The target was thioredoxin from a Thorarchaeota archaeon.

Target sequence: MVRDVSPEELEDTVKNTRVVLVDCWAAWCSPCRALAPIFEGLEAKYADNKNVAFLKLDVDKYRAFAMEKEITAIPCVLVYHNGKPATIKIYNRFKQGYDTSDQLVGLRDAEDYEAVIKQLLEEQST

Starting binder sequence: GEELEALYNFLKSLAIQLVESGNVELAERIKKKLKERLEEAPPEYKEDFKKIVDEVIALLDEAEQ

A model of the two together, with the target as the first chain:
Amino acid sequence: MVRDVSPEELEDTVKNTRVVLVDCWAAWCSPCRALAPIFEGLEAKYADNKNVAFLKLDVDKYRAFAMEKEITAIPCVLVYHNGKPATIKIYNRFKQGYDTSDQLVGLRDAEDYEAVIKQLLEEQST
Amino acid sequence: GEELEALYNFLKSLAIQLVESGNVELAERIKKKLKERLEEAPPEYKEDFKKIVDEVIALLDEAEQ
């Protein structure tokens, strides 16, 4: 089950896990409810991989954190790699190109999150 | 509906927090990000979201005076 964490618990996990995905949600957010089972499925799929962790954080409870992370829309998945915000290429269909970010904004399919996980795990396999 | 009102209340609370902090640079980044989110919003959602974004930006702009 994906843990609902404080910013302090999030930081602890980020320091100890190569890849961390954080589902930033709020109770009023209908698309966040659709993302929840996707995250549970991904956590179950990666349960035996200690290099990947899945967390969730309530942005209504932790508004200062949301401000610091510049979260202006939800669901928003924060991505961390090796203790730091990740650098990932994210397809933007309005631009028909790629943006570079540490945040996956909006409801996406499991495959989108999995592609990011695989990319980040491979970058550290020197 | 209720989801847009909740989003507005969340963003308004965040804007008030930024005003009280006096962090002008963060306020500018938040305004830019809101405009980007509006540009990317689905068409059926965009008009209502624009109203929210415009109001939140106005709050942030008042703080910078």
């Amino acid at each position: 089950m994906v843990r609902d964490v404080s910013p302090e618990e999030l930081e602890d996990t980020v320091k100890n896990t190569r890849v961390v995905l954080v589902d930033c949600w709020a109770a009023w957010c209908s698309p966040c409810r659709a993302l929840a089972p996707i995250f549970e499925g991904l956590e179950a799929k990666y349960a035996d991989n200690k290099n990947v962790a899945f967390l969730k954080l309530d942005v209504d409870k932790y508004r200062a954190f949301a401000m610091e992370k510049e979260i202006t829309a939800i669901p928003c998945v924060l991505v961390y790699h090796n203790g730091k915000p990740a650098t990932i290429k994210i397809y933007n269909r309005f631009k028909q190109g790629y943006d570079t970010s540490d945040q996956l904004v909006g409801l996406r399919d499991a495959e989108d999150y999995e592609a990011v996980i695989k990319q980040l795990l491979e970058e550290q396999s020197t | 509906g209720e989801e847009l009102e909740a989003l507005y209340n969340f963003l308004k609370s965040l804007a008030i927090q930024l005003v009280e902090s006096g962090n002008v640079e963060l306020a500018e980044r938040i305004k830019k990000k809101l405009k980007e989110r509006l540009e990317e919003a689905p068409p059926e959602y965009k008009e209502d979201f624009k109203k929210i974004v415009d109001e939140v930006i106005a709050l942030l702009d008042e703080a910078e005076q």

All structures and binding outcomes here were predicted by computer, and none was measured.

Round 1 introduced E3D in the binder's first helix, and the design scored about level with the starting sequence. The mutation shortened an acidic side chain by one methylene and kept its charge. Neither version could be placed reliably on the target, so there were no contacts to compare. The starting design remained the reference, the best so far and the basis for the next mutation.

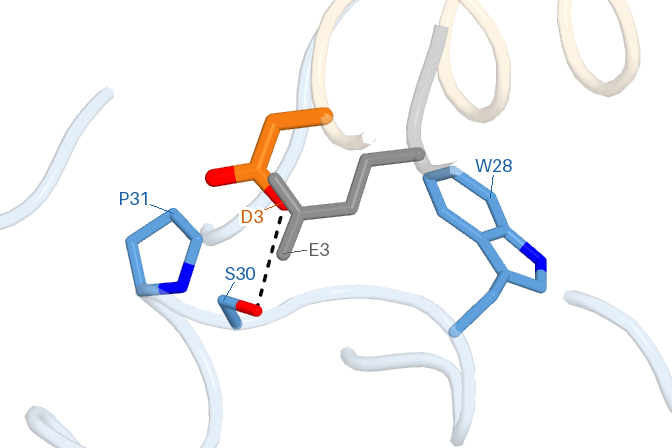
E3D, with the old side chain in gray, the new one in orange, and target residues Trp28, Ser30 and Pro31 in blue. These views use one predicted model apiece and draw its polar contacts as dashes; some don't hold up in repeat predictions, and the text doesn't count them.

In round 2, Q17L, further along helix 1, was predicted to strengthen binding. Whereas the Gln17 design had no dependable position on the target, the mutant did, with Leu17 lying against the target's Arg63, a helix residue. Arginine has a hydrocarbon stretch beneath its charged tip, and leucine may have covered that stretch better than a polar amide could. The Q17L design became the reference.

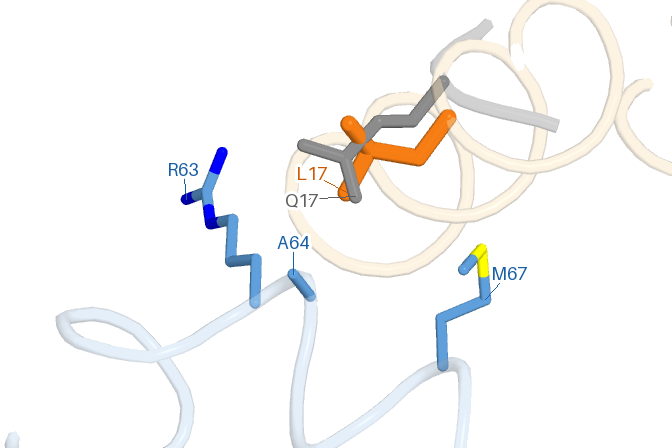
Q17L shown with target residues Arg63, Ala64 and Met67.

Round 3 tested L26N in helix 2, which scored below the reference. The binder's Leu26 had rested against the target's Met67 and Glu70, where a target helix gives way to a loop. With asparagine there, the binder's placement became uncertain. A short polar side chain probably could not reach and cover that surface as leucine had. Leu26 was kept.

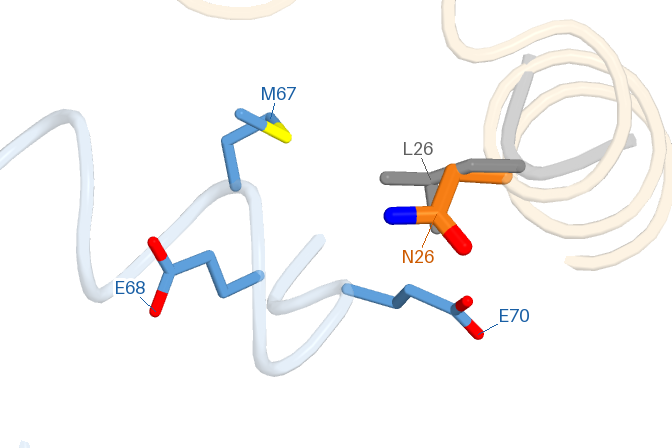
L26N shown with target residues Met67, Glu68 and Glu70.

Round 4 put L26W at the same position and was predicted to weaken binding. Again the complex became too uncertain to show what replaced leucine's contacts with the target's Met67 and Glu70. Hydrophobic character alone was apparently not enough, and the broad, rigid indole may have fitted poorly where a slimmer, more adaptable chain could lie. The mutation was dropped.

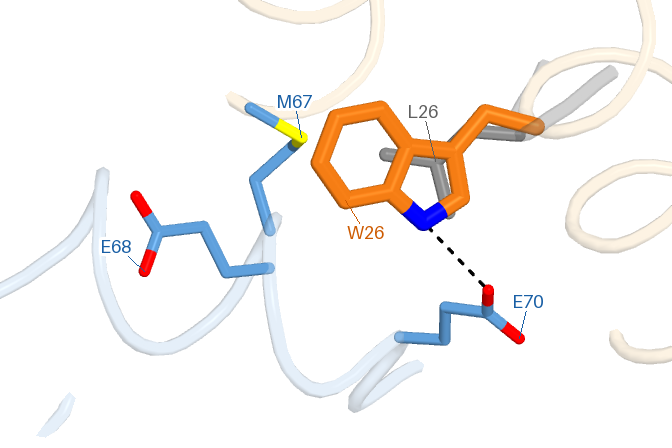
L26W alongside the target's Met67, Glu68 and Glu70.

In round 5, E39K in helix 2 left predicted binding essentially unchanged. The binder's Glu39 had only grazed Phe94, in a target loop, and Lys39 did the same. Tolerance of a full charge reversal suggested that this peripheral position contributed little. The reference kept Glu39.

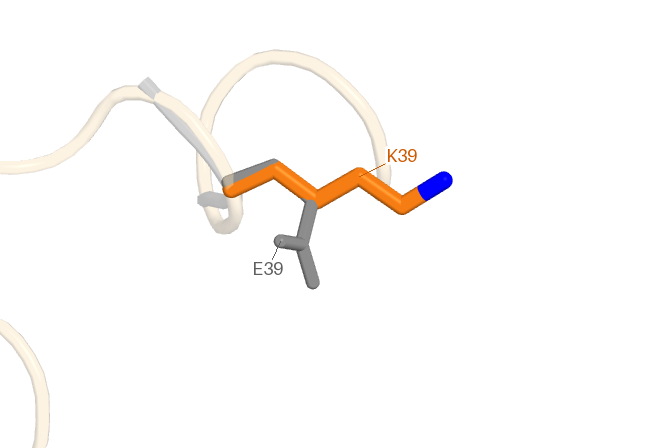
E39K, with no target residue near enough to be drawn.

Round 6 combined F10L/E39Q, in helices 1 and 2, and scored far below the reference. The binder's Phe10 had nestled against the target's Trp28, Val59 and Ala66, spanning two loops and a helix, while Glu39 had only brushed the target's Phe94. The double mutant had no reliable binding mode. Loss of the aromatic ring was the likelier cause, since leucine offers less surface and position 39 had already tolerated lysine, but this round did not separate the two mutations. Neither was retained.

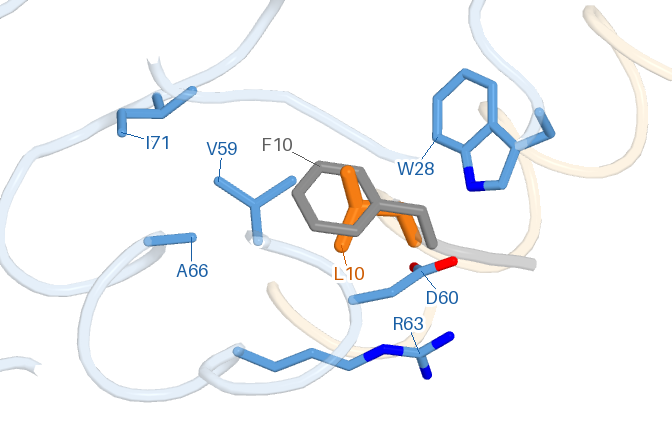
F10L among target residues Trp28, Val59, Asp60, Arg63, Ala66 and Ile71.

Round 7 paired N9S/L14Q, both in helix 1, and was predicted to weaken binding. Binder position 9 made only glancing contact with the target's Arg63, whether it held asparagine or serine. Leu14 had lain along the target helix, against Arg63, Ala66 and Met67. Of these, Gln14 kept only Met67, and it added a hydrogen bond to the backbone of the target's Ile71. That bond may not have repaid the lost nonpolar contact and the cost of taking an amide out of water, although a contribution from N9S could not be excluded. Both mutations were discarded.

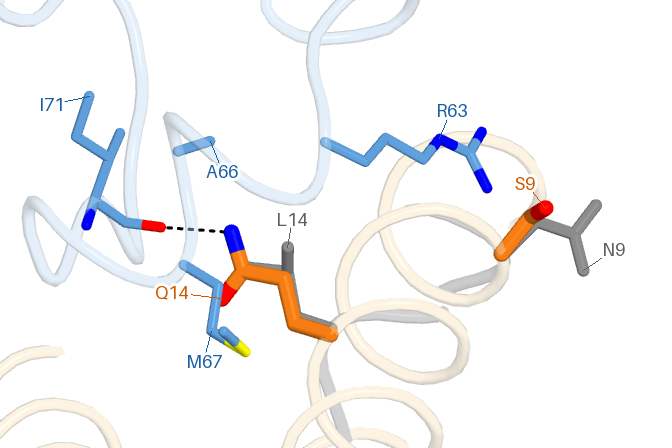
N9S/L14Q with target residues Arg63, Ala66, Met67 and Ile71.

In round 8, F10R alone scored far below the reference. Phenylalanine's contacts with the target's Trp28, Val59 and Ala66 gave way to a complex with no trustworthy arrangement. Those nonpolar partners would offer little to a charged guanidinium group. This single mutation showed that binder position 10 mattered in its own right, and together with round 6 it suggested a preference for a large, uncharged ring. Phe10 stayed.

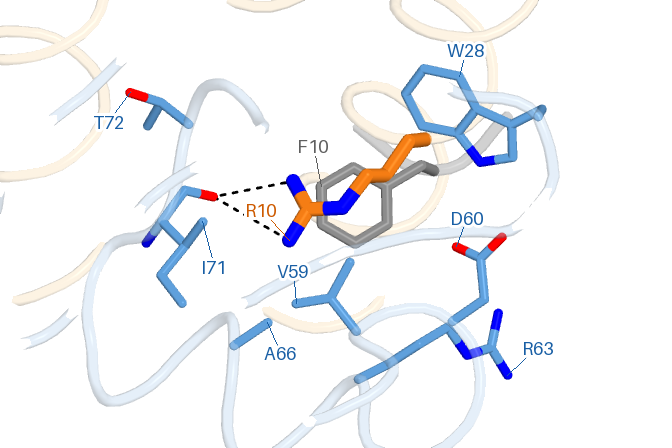
F10R among target residues including Trp28, Val59, Arg63 and Ala66.

Round 9 made R29Y in helix 2, which was predicted to weaken binding sharply. The binder's Arg29 had leaned on the target's Glu70 and formed a salt bridge with it, whereas the tyrosine design could not be positioned with any certainty. Tyrosine can donate a hydrogen bond but has neither the positive charge nor the flexibility of arginine, so loss of the ion pair was a plausible cause. Arg29 was retained.

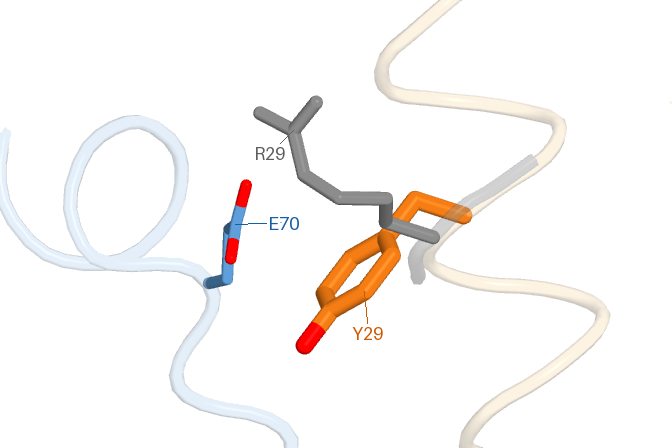
R29Y beside the target's Glu70.

Round 10 brought in L7N/L18F, toward opposite ends of helix 1, and the pair scored far below the reference. The binder's Leu7 had touched the target's Trp28, and Leu18 the target's Met67. No dependable complex emerged for the mutant. Asparagine could have deprived the tryptophan of a nonpolar neighbor, phenylalanine could have crowded the methionine, or both could have happened. The reference was unchanged.

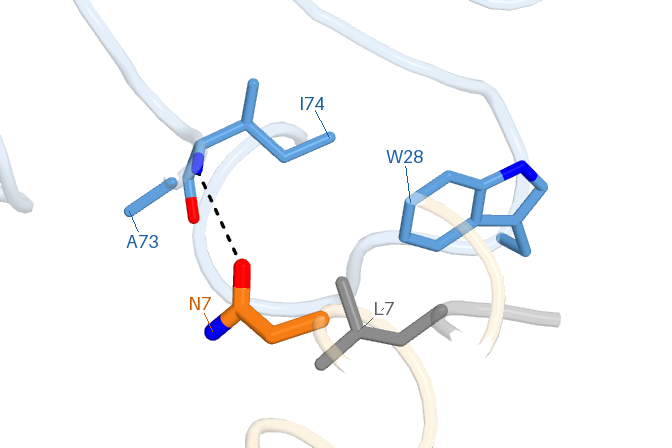
L7N with target residues Trp28, Ala73 and Ile74.

In round 11, L26R in helix 2 was predicted to strengthen binding. Arg26 preserved leucine's contacts with the target's Met67 and Glu70 and added a salt bridge to Glu70. Elsewhere, the binder's Leu17 gained contact with the target's Met67, and its Ile30 with the target's Thr72. Arginine seemed to supply what asparagine and tryptophan had not: a slender chain to lie across the surface, ending in a charge that complemented the glutamate. The design carrying Q17L/L26R became the reference.

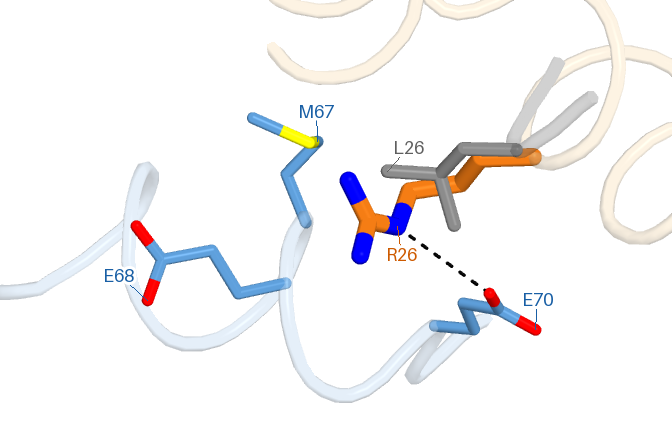
L26R with the target's Met67, Glu68 and Glu70.

Round 12 added L18V/N23D and scored above the reference. In helix 1, the smaller Val18 still met the target's Met67, as Leu18 had. Position 23, in the binder loop between helices 1 and 2, made no consistent target contact before or after, and the binder's Ile30 lost its contact with the target's Thr72. The contacts therefore did not explain the gain, and neither mutation could be credited alone. Both were carried into the new reference.

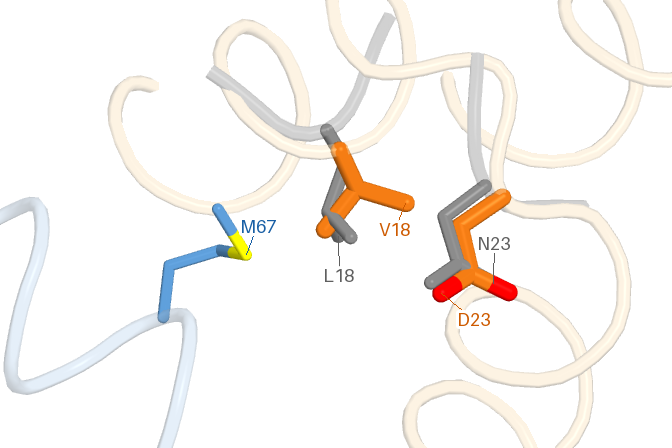
L18V/N23D with the target's Met67.

Round 13 tried L14K in helix 1, and predicted binding weakened greatly. In the reference, Leu14 sat against the target's Ala66 and Met67, but with lysine the binder lacked a well-defined position. Burying a charged amine against those nonpolar side chains would probably have been costly, in keeping with the loss seen when glutamine occupied this site in the round 7 pair. The mutation was not kept.

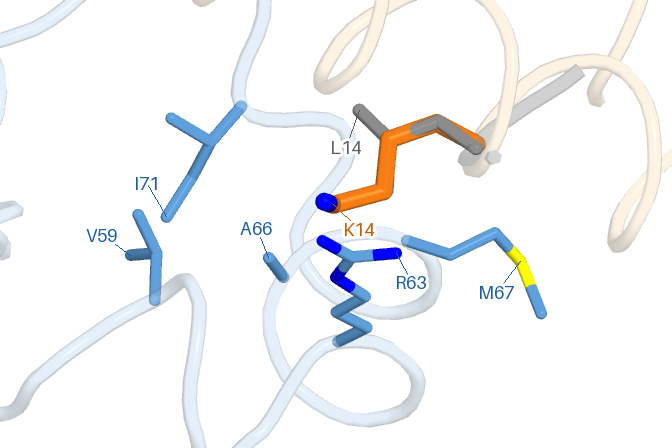
L14K among target residues Val59, Arg63, Ala66, Met67 and Ile71.

In round 14, L14Y scored far below the reference. Tyr14 kept leucine's contacts with the target's Ala66 and Met67, extended to its Glu70, Ile71 and Thr72, and hydrogen-bonded to the backbone of Ala66 and Ile71. These contacts alone did not account for the drop. One possibility was that accommodating a bulky ring with a polar tip disturbed the fit of the surrounding helices. Touching more of the target had not made a better design, and Leu14 remained.

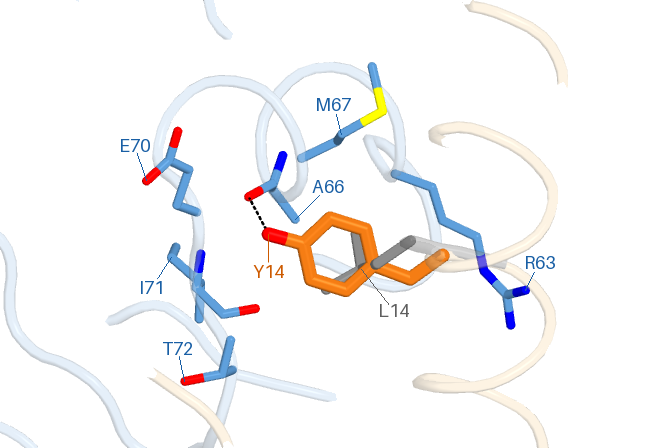
L14Y among target residues Arg63, Ala66, Met67, Glu70, Ile71 and Thr72.

Round 15 tested L7M in helix 1, with no appreciable change in predicted binding. Met7 lay against the target's Trp28 just as Leu7 had, suggesting that either medium-sized nonpolar side chain could serve there. The reference kept leucine.

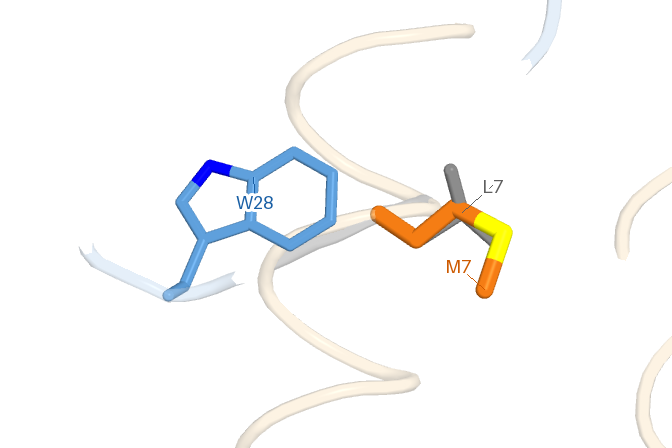
L7M beside the target's Trp28.

Round 16 joined S13G/E62R, in helices 1 and 3, and scored on a par with the reference. The binder's Ser13 had both touched and hydrogen-bonded to the target's Arg63, which Gly13 scarcely reached. Binder position 62 had no lasting target contact with either charge. The serine's hydrogen bond thus appeared dispensable, although opposing effects of the two mutations could have cancelled. Neither was adopted.

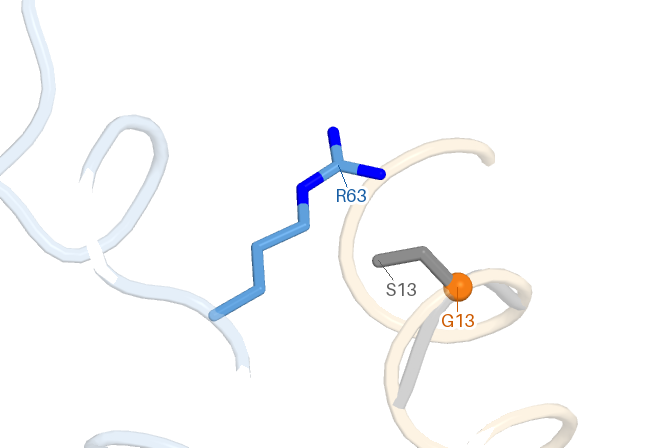
S13G beside the target's Arg63.

The best design overall came from round 12 and carried Q17L/L18V/N23D/L26R. It scored far above the starting binder, and its interface was modelled with confidence.

Best binder sequence: GEELEALYNFLKSLAILVVESGDVERAERIKKKLKERLEEAPPEYKEDFKKIVDEVIALLDEAEQ

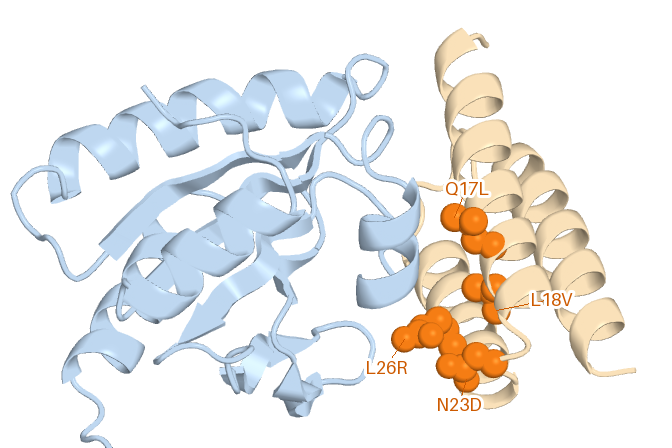
The whole final complex, with the target in pale blue, the binder in pale orange, and the side chains changed by Q17L/L18V/N23D/L26R as orange spheres.

Taken together, the predictions favored a nonpolar face on binder helix 1, laid across the target's Trp28, Val59, Arg63, Ala66 and Met67. That face did best with phenylalanine at position 10, leucine at 14, and leucine rather than glutamine at 17. Leucine and methionine served about equally at 7, and valine suited 18, though it was tested only alongside Asp23. On helix 2, the predictions favored arginines at 26 and 29, both pairing with the target's Glu70.

Other contacts rounded out the modelled interface without their importance being established. The binder's Glu3 hydrogen-bonded to the target's Ser30, and its Lys33 to the backbone of the target's Glu70, while its Leu11, Lys33 and Leu34 gathered around the target's Thr72. Binder position 39 tolerated a charge reversal, and positions 13 and 62 tolerated being changed together.

The substitutions to avoid, by these predictions, were a positive charge at binder position 10 or 14, tyrosine at 14 or 29, and asparagine or tryptophan at 26. Leucine at 10, glutamine at 14, asparagine at 7 and phenylalanine at 18 were also suspect, though each was seen only in a pair. Extra bulk or backbone hydrogen bonds were no substitute for well-fitted nonpolar side chains along helix 1, backed by long, positively charged ones facing the target's Glu70.